# Fitting a nanobody to an M67 family metallopeptidase

The site on this M67 family metallopeptidase from Govania unica poses a mixed chemical problem. Acidic and basic side chains lie close to nonpolar helical surface, so a binder must cover the greasy parts without burying charges that have no partner.

Target sequence: MTLSLSLSDRQQIAEAAQAAFPQECCGLLIGTDGRVNRVVAARNLRAEPDRFELDPALHLKIQRELRGTAERVIGHYHSHPNGHALPSQVDLAEAYDPGLVWVIAATDGQAVEIAAFEFDGTEFKALALTP

Starting nanobody sequence: EVQLQASGGGFVQPGGSLRLSCAASGSTISRYSIGWFRQAPGKEREFVSAITSDGGGKSYYADSVKGRFTISRDNSKNTVYLQMNSLRAEDTATYYCAPLGFLLSNRGDGYWGQGTQVTVSS

Here is the predicted structure of the unmutated complex.
Amino acid sequence: MTLSLSLSDRQQIAEAAQAAFPQECCGLLIGTDGRVNRVVAARNLRAEPDRFELDPALHLKIQRELRGTAERVIGHYHSHPNGHALPSQVDLAEAYDPGLVWVIAATDGQAVEIAAFEFDGTEFKALALTP
Amino acid sequence: EVQLQASGGGFVQPGGSLRLSCAASGSTISRYSIGWFRQAPGKEREFVSAITSDGGGKSYYADSVKGRFTISRDNSKNTVYLQMNSLRAEDTATYYCAPLGFLLSNRGDGYWGQGTQVTVSS
């Protein structure tokens, strides 16, 4: 299956990943099924380079703003300073809700690779990115 | 998998104190970053405090409660606490606890479970 993620949004995620290196960046994906309409950067509450915790005050604020609209928080993005654009064991342990989209930006501080996944309740399945 | 039960609410005069408990069952609370949230009648749910999951757990507070509330974790009792001091009428609300990862869920209001009522009045 596919995920529509604009080149502009991919660039924003890549810049956030580069700026946060060697720590993880994170943020919310706002849109509809299969389509990201915009991204919202969030403070990562964790300083460790191998995990993130998305700021809950921002998260609740965004959910309130979207209530009654056609848009939802459809997932989140975060970065992997280890350079691996695949869900980690920590990511799997934190995956609670089937159907959420996970966008992972892997970086070594210079190059950024972006991949997308959907959690099905047991495993992550890759999503092909389209503009 | 994890089930959280908030308790310890009650009636208290302004300036008083209460300690809320968030007890976990079905899993070990140390695996989760836990947040406290509250909702007063006619108002939207708001963030109060959070503690991250690692053994050194870092604590976070909304500006409105900084210096008055303290979040802590006791893994041996599988419980997170919210110590609320110097309570004000504005703190009156139903308080909820939840793992922070659950905020990403689209499951709706039932996901929050039952809360515990805190009423601050003279």
């Amino acid at each position: 299956m596919t995920l529509s993620l604009s080149l502009s949004d991919r660039q924003q995620i890549a810049e956030a990943a580069q700026a946060a290196f060697p720590q993880e960046c994170c943020g919310l994906l706002i849109g509809t099924d299969g389509r990201v309409n915009r991204v919202v950067a969030a403070r990562n509450l964790r300083a460790e380079p191998d995990r993130f915790e998305l700021d809950p005050a921002l998260h609740l604020k965004i959910q309130r703003e979207l209530r009654g609209t056609a848009e939802r928080v459809i997932g989140h993005y975060h970065s992997h300073p280890n350079g691996h654009a695949l869900p980690s064991q920590v990511d799997l342990a934190e995956a609670y809700d089937p159907g959420l989209v996970w966008v992972i930006a892997a970086t070594d501080g210079q190059a950024v690779e972006i991949a997308a996944f959907e959690f099905d309740g047991t495993e992550f399945k890759a999503l092909a990115l389209t503009p | 998998e994890v089930q959280l039960q908030a308790s310890g609410g009650g009636f208290v005069q302004p300036g008083g104190s209460l300690r809320l408990s968030c007890a976990a069952s079905g899993s070990t609370i140390s695996r989760y970053s836990i947040g406290w949230f509250r909702q007063a009648p006619g108002k939207e749910r708001e963030f109060v405090s959070a503690i991250t999951s690692d053994g050194g757990g870092k604590s976070y507070y909304a500006d409105s409660v900084k210096g008055r509330f303290t979040i802590s974790r006791d893994n041996s009792k599988n419980t997170v606490y919210l110590q609320m001091n110097s309570l004000r009428a504005e703190d009156t609300a139903t308080y909820y606890c939840a793992p922070l990862g659950f905020l990403l869920s689209n499951r709706g209001d039932g996901y929050w479970g039952q809360g515990t009522q805190v009423t601050v009045s003279s």

All structures and binding outcomes here are computed predictions, not measurements. Residues are numbered sequentially along each chain, not by an antibody convention. Each design adds one mutation to the baseline, the best design so far.

## F102L

In silico, the F102L variant's affinity is on par with the baseline. Binder Phe102, in CDR3, rests against target Tyr96, and leucine keeps that contact, so an aromatic ring seems unnecessary. Phe102 stays.

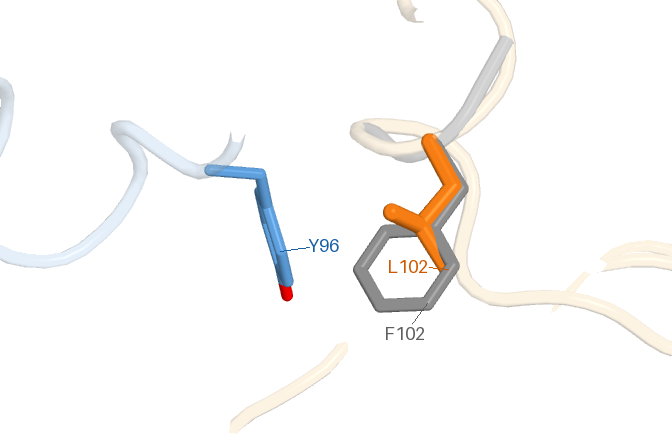
F102L beside target Tyr96, with the old side chain gray, the new one orange and target residues blue. Throughout, dashed lines are the polar contacts of just the one model drawn; the text follows the consensus of the predictions, so the two can differ.

## N106G

Per the model, N106G probably leaves recognition of the target intact. Binder Asn106, in CDR3, hydrogen-bonds through its backbone to target Asp97, whereas glycine only grazes that residue. The bond appears dispensable, but with no gain the baseline stands.

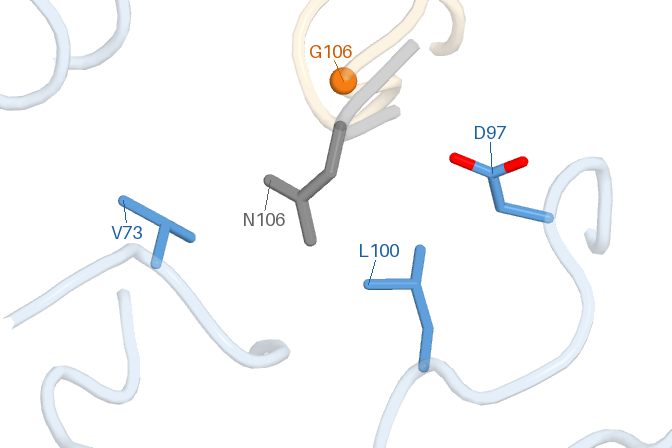
N106G with target Val73, Asp97 and Leu100.

## R107K

In this model, R107K appears to leave the binder no better or worse at binding. CDR3's Arg107 forms a salt bridge with target Asp97 and a hydrogen bond to the backbone of target Tyr96. Lysine keeps the charge but finds no lasting partner, suggesting these interactions add little. Arg107 is retained.

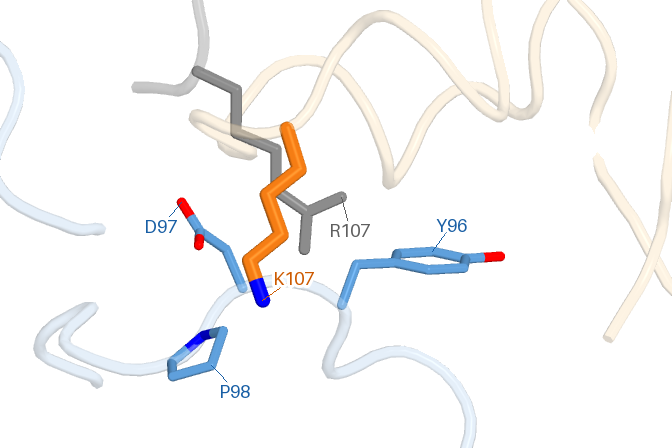
R107K with target Tyr96, Asp97 and Pro98.

## L103M

The computed affinity of L103M matches the baseline. CDR3's Leu103 lies against target Pro56 and His59, with backbone hydrogen bonds to target His59 and Gln63. Flexible methionine also reaches target Leu60 but drops the Gln63 bond. Nearby, binder Leu104 leaves His59 and binder Arg107 settles against target Asp97. The changes may cancel, and leucine stays.

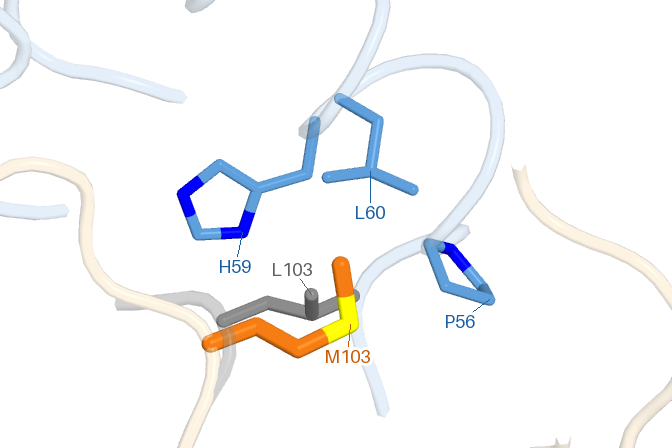
L103M with target Pro56, His59 and Leu60.

## S33L

The model suggests that S33L severely impairs recognition. Binder Ser33, in CDR1, sits against target Glu53 and hydrogen-bonds to it. The leucine variant cannot be placed reliably, so its contacts are unknown. Added bulk and a missing hydroxyl beside a carboxylate are plausible causes. The mutation is dropped.

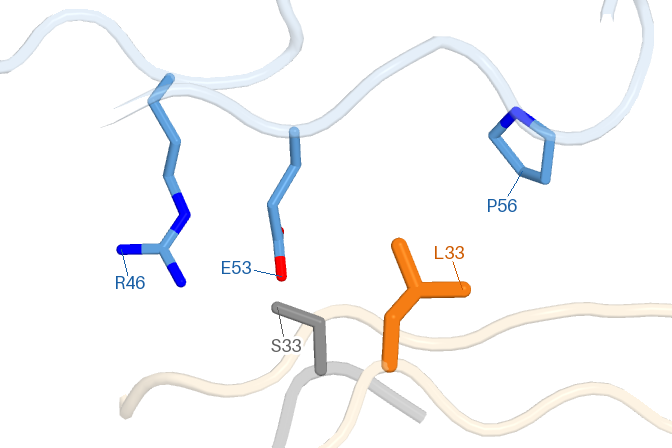
S33L with target Arg46, Glu53 and Pro56.

## L103Q

L103Q appears, in this model, to bind about as well as the baseline. Glutamine keeps the contact with target His59 and the backbone bond to target Gln63, while losing target Pro56 and the bond to His59. A neutral polar side chain seems acceptable here, but Leu103 remains.

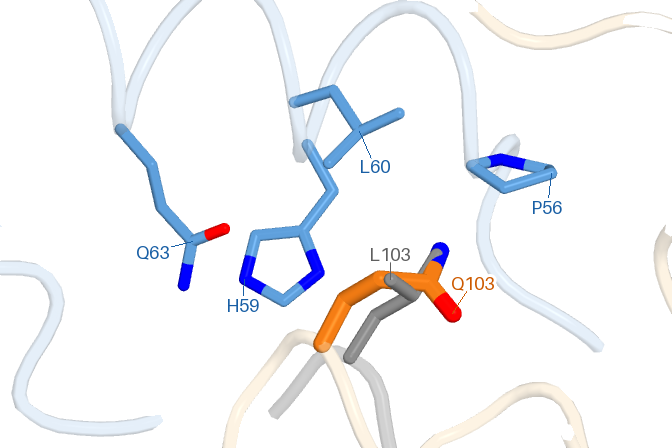
L103Q with target Pro56, His59, Leu60 and Gln63.

## L103W

In silico, L103W's affinity is level with the baseline. Tryptophan covers target Pro56 and His59 as leucine does, but both backbone bonds disappear, as does the one from binder Asn106 to target Asp97. The broad ring may compensate for those losses. It is not adopted.

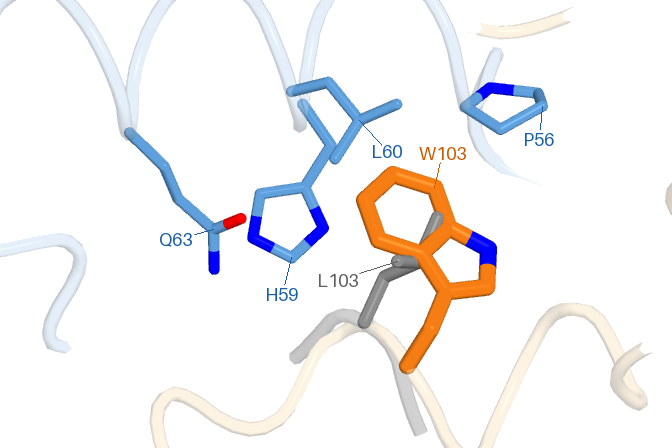
L103W with target Pro56, His59, Leu60 and Gln63.

## S33E

Per the model, S33E probably weakens recognition sharply. Glutamate replaces the serine that hydrogen-bonds to target Glu53, and no dependable binding arrangement emerges. Repulsion between the carboxylates could contribute, although uncharged leucine also fares badly, which points to size or the lost hydroxyl. Ser33 is kept.

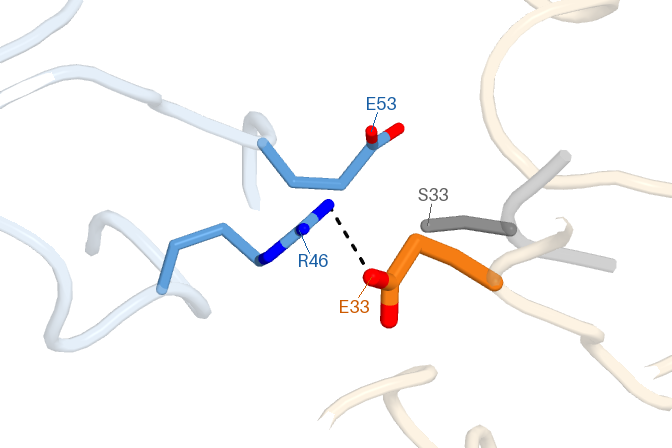
S33E with target Arg46 and Glu53.

## G101R

In this model, G101R appears to make the binder better at binding. CDR3's Gly101 only brushes target Glu53 and Tyr96. Arginine extends to target Glu94, lying against it and forming a salt bridge. A long cationic side chain plausibly suits this acidic neighborhood, filling space that glycine leaves empty. G101R joins the baseline.

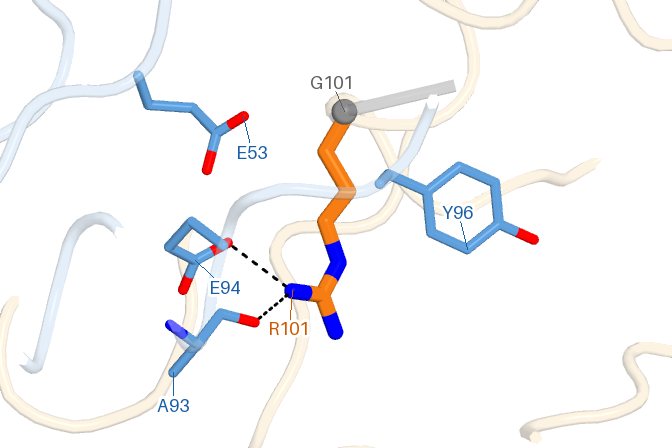
G101R with target Glu53, Ala93, Glu94 and Tyr96.

## L100G

Predicted affinity falls far below the new baseline with L100G. Binder Leu100, in CDR3, nestles against target Glu53 and Pro56, and the glycine variant has no trustworthy placement. Removing the side chain probably leaves a gap and may loosen the loop. Leucine stays.

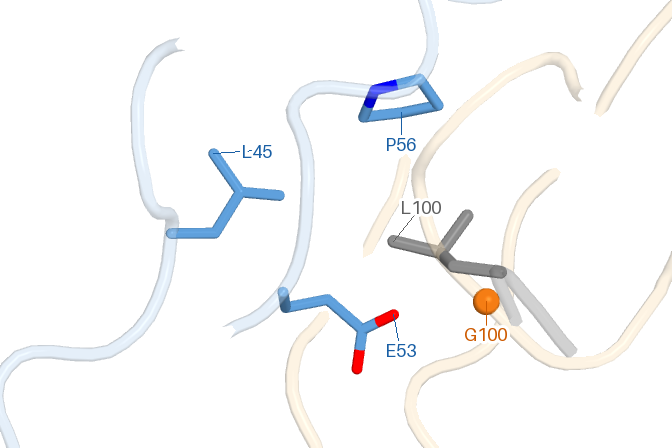
L100G laid onto the earlier design's pose, with target Leu45, Glu53 and Pro56.

## S33F

S33F is predicted to impair recognition greatly. Phenylalanine touches target Leu45, Arg46 and Glu53, but the hydrogen bond to Glu53 is gone, and binder Thr52 in CDR2 loses contact with Arg46. The wider contact apparently cannot make up for displacing a small hydrogen-bond donor. The baseline is unchanged.

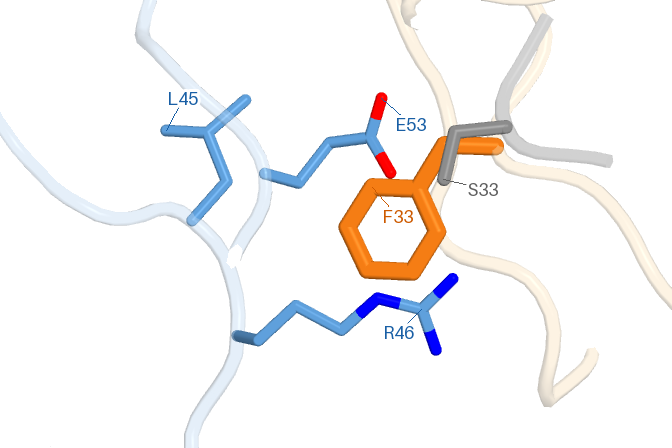
S33F with target Leu45, Arg46 and Glu53.

## R107Y

Modelled binding is neither better nor worse with R107Y. In the baseline, binder Arg107 leans on target Tyr96 and pairs with target Asp97, while tyrosine makes no persistent contact. As with lysine, losing the salt bridge seems to cost little. The mutation is not carried forward.

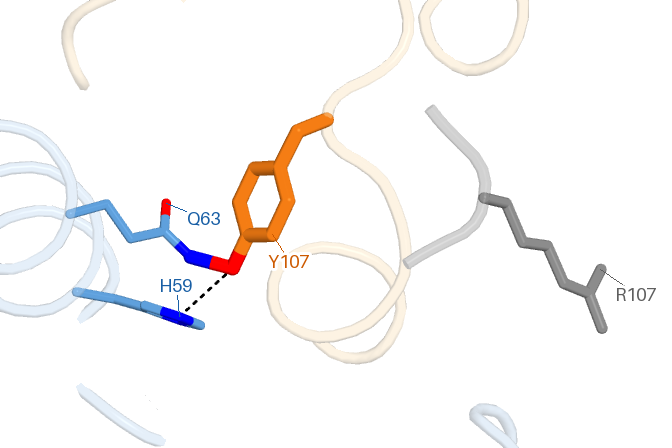
R107Y, with the old binder laid onto the new pose, near target His59 and Gln63.

## L104Y

In silico, the L104Y variant's affinity improves over the baseline. CDR3's Leu104 contacts target Leu54, His59 and His76. Tyrosine keeps both histidines and trades Leu54 for the target's own Leu100. Its flat ring may fit this partly polar, partly greasy surface more fully. The gain comes even though binder Arg101 no longer lies against target Glu94 and binder Asn106 loses its bond to target Asp97. L104Y joins G101R in the baseline.

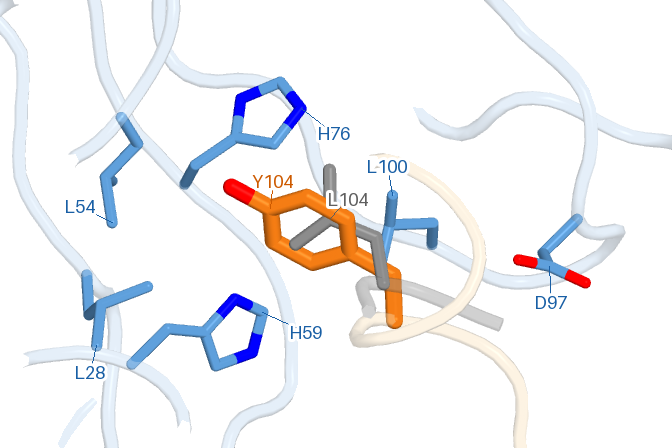
L104Y with target Leu28, Leu54, His59, His76, Asp97 and Leu100.

## L103I

Per the model, L103I probably impairs recognition. Isoleucine keeps target Pro56 and the backbone bond to target Gln63. It adds a backbone bond to target His59 but no longer rests against that residue. Elsewhere, binder Trp112 gains target Leu60, while binder Tyr104 loses target His76 and binder Asp54 loses its salt bridge to target Arg46. Branching next to the backbone may shift how the binder sits. Leu103 stays.

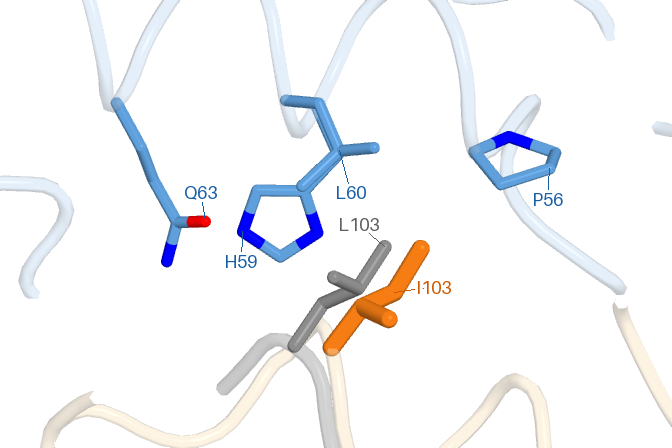
L103I with target Pro56, His59, Leu60 and Gln63.

## L100V

In this model, L100V appears to leave the binder much worse at binding, with no reliable placement. Valine is nonpolar like leucine, but shorter and differently branched, so it may fail to span target Glu53 and Pro56. It is set aside.

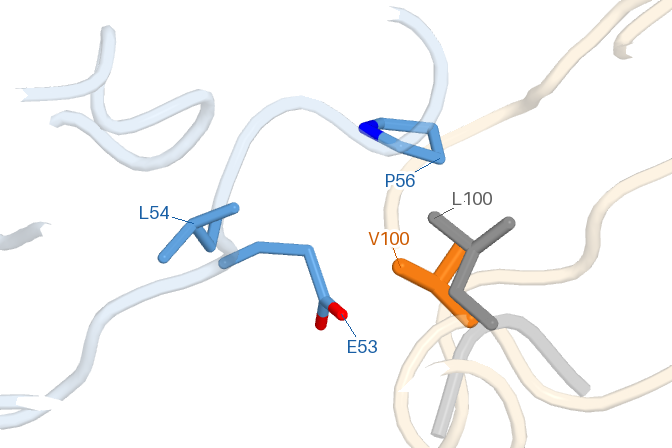
L100V with target Glu53, Leu54 and Pro56.

## L100H

Computed affinity declines steeply with L100H, and the complex is again too uncertain to read. Histidine offers bulk, but as a flat polar ring. Taken with glycine and valine, this suggests that the spot against target Glu53 and Pro56 needs both leucine's shape and its nonpolar character. The binder keeps Leu100.

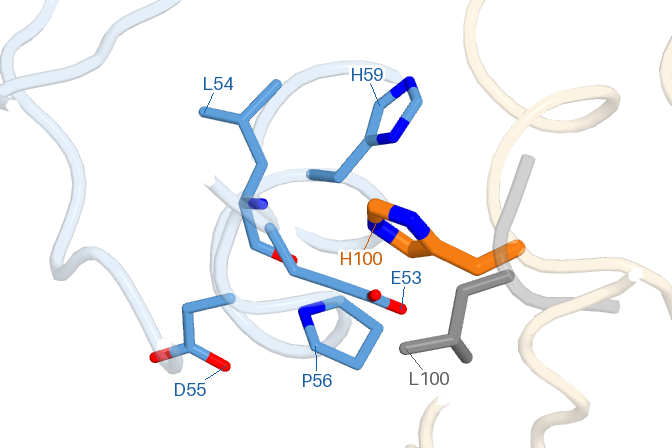
L100H with target Glu53, Leu54, Asp55, Pro56 and His59.

## L103R

The model indicates that L103R badly disrupts recognition. No credible arrangement replaces leucine's contacts with target Pro56, His59 and Gln63. Tryptophan and glutamine were tolerated on the starting design, so size or polarity alone is an unlikely cause. An unpaired positive charge against this helix is more plausible. The mutation is discarded.

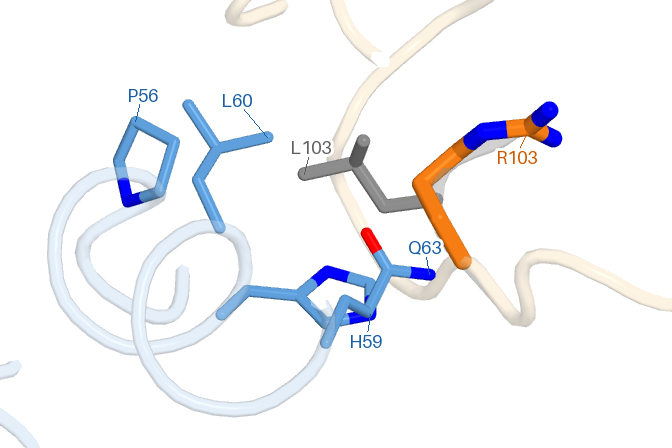
L103R with target Pro56, His59, Leu60 and Gln63.

## S105H

S105H appears to make no difference to predicted binding. CDR3's Ser105 hydrogen-bonds to target Asp97 through its backbone in the baseline. Histidine bonds through its side chain and rests against Asp97, apparently an even exchange. Ser105 remains.

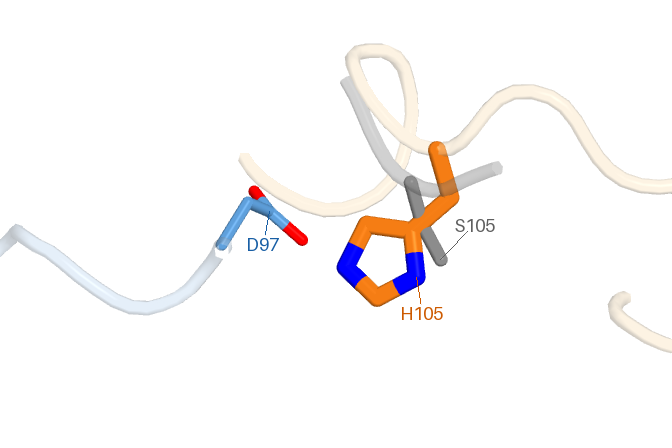
S105H with target Asp97.

## The resulting nanobody

The best design carries G101R and L104Y. It is predicted to bind far better than the start, with moderate confidence in the modelled interface.

Final sequence: EVQLQASGGGFVQPGGSLRLSCAASGSTISRYSIGWFRQAPGKEREFVSAITSDGGGKSYYADSVKGRFTISRDNSKNTVYLQMNSLRAEDTATYYCAPLRFLYSNRGDGYWGQGTQVTVSS

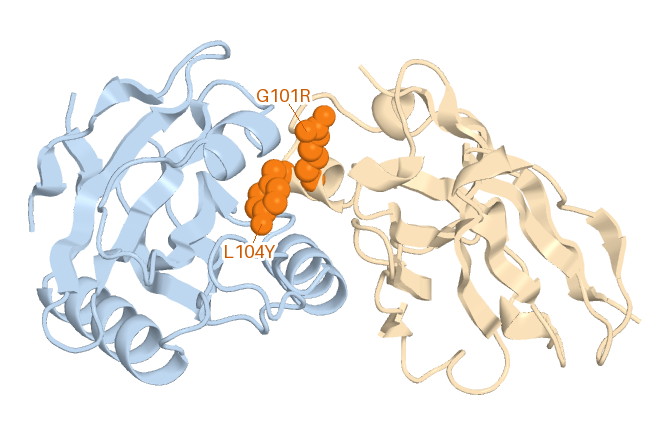
The final complex, with the target pale blue, the binder pale orange and the side chains changed by G101R and L104Y as orange spheres.

## What this target wants

The predictions favor small, hydrogen-bonding serine at binder position 33 and leucine at binder position 100, both against target Glu53, with the leucine also covering target Pro56. Every replacement tried at either position is heavily penalized.

They also favor tyrosine at binder 104, against target His59, His76 and Leu100, and arginine at binder 101. In the final model that arginine lies against target Tyr96 without its Glu94 salt bridge, so its benefit may not depend on charge pairing alone.

Binder 103 accepts several uncharged side chains, but isoleucine and especially arginine are best avoided. Binder positions 102 and 105 to 107 tolerate the changes tried, without gain. The binder's CDR2 contacts with target Arg46 and its framework contacts around target Leu45, Pro56 and Leu60 are present in both the starting and final models, though their importance is untested.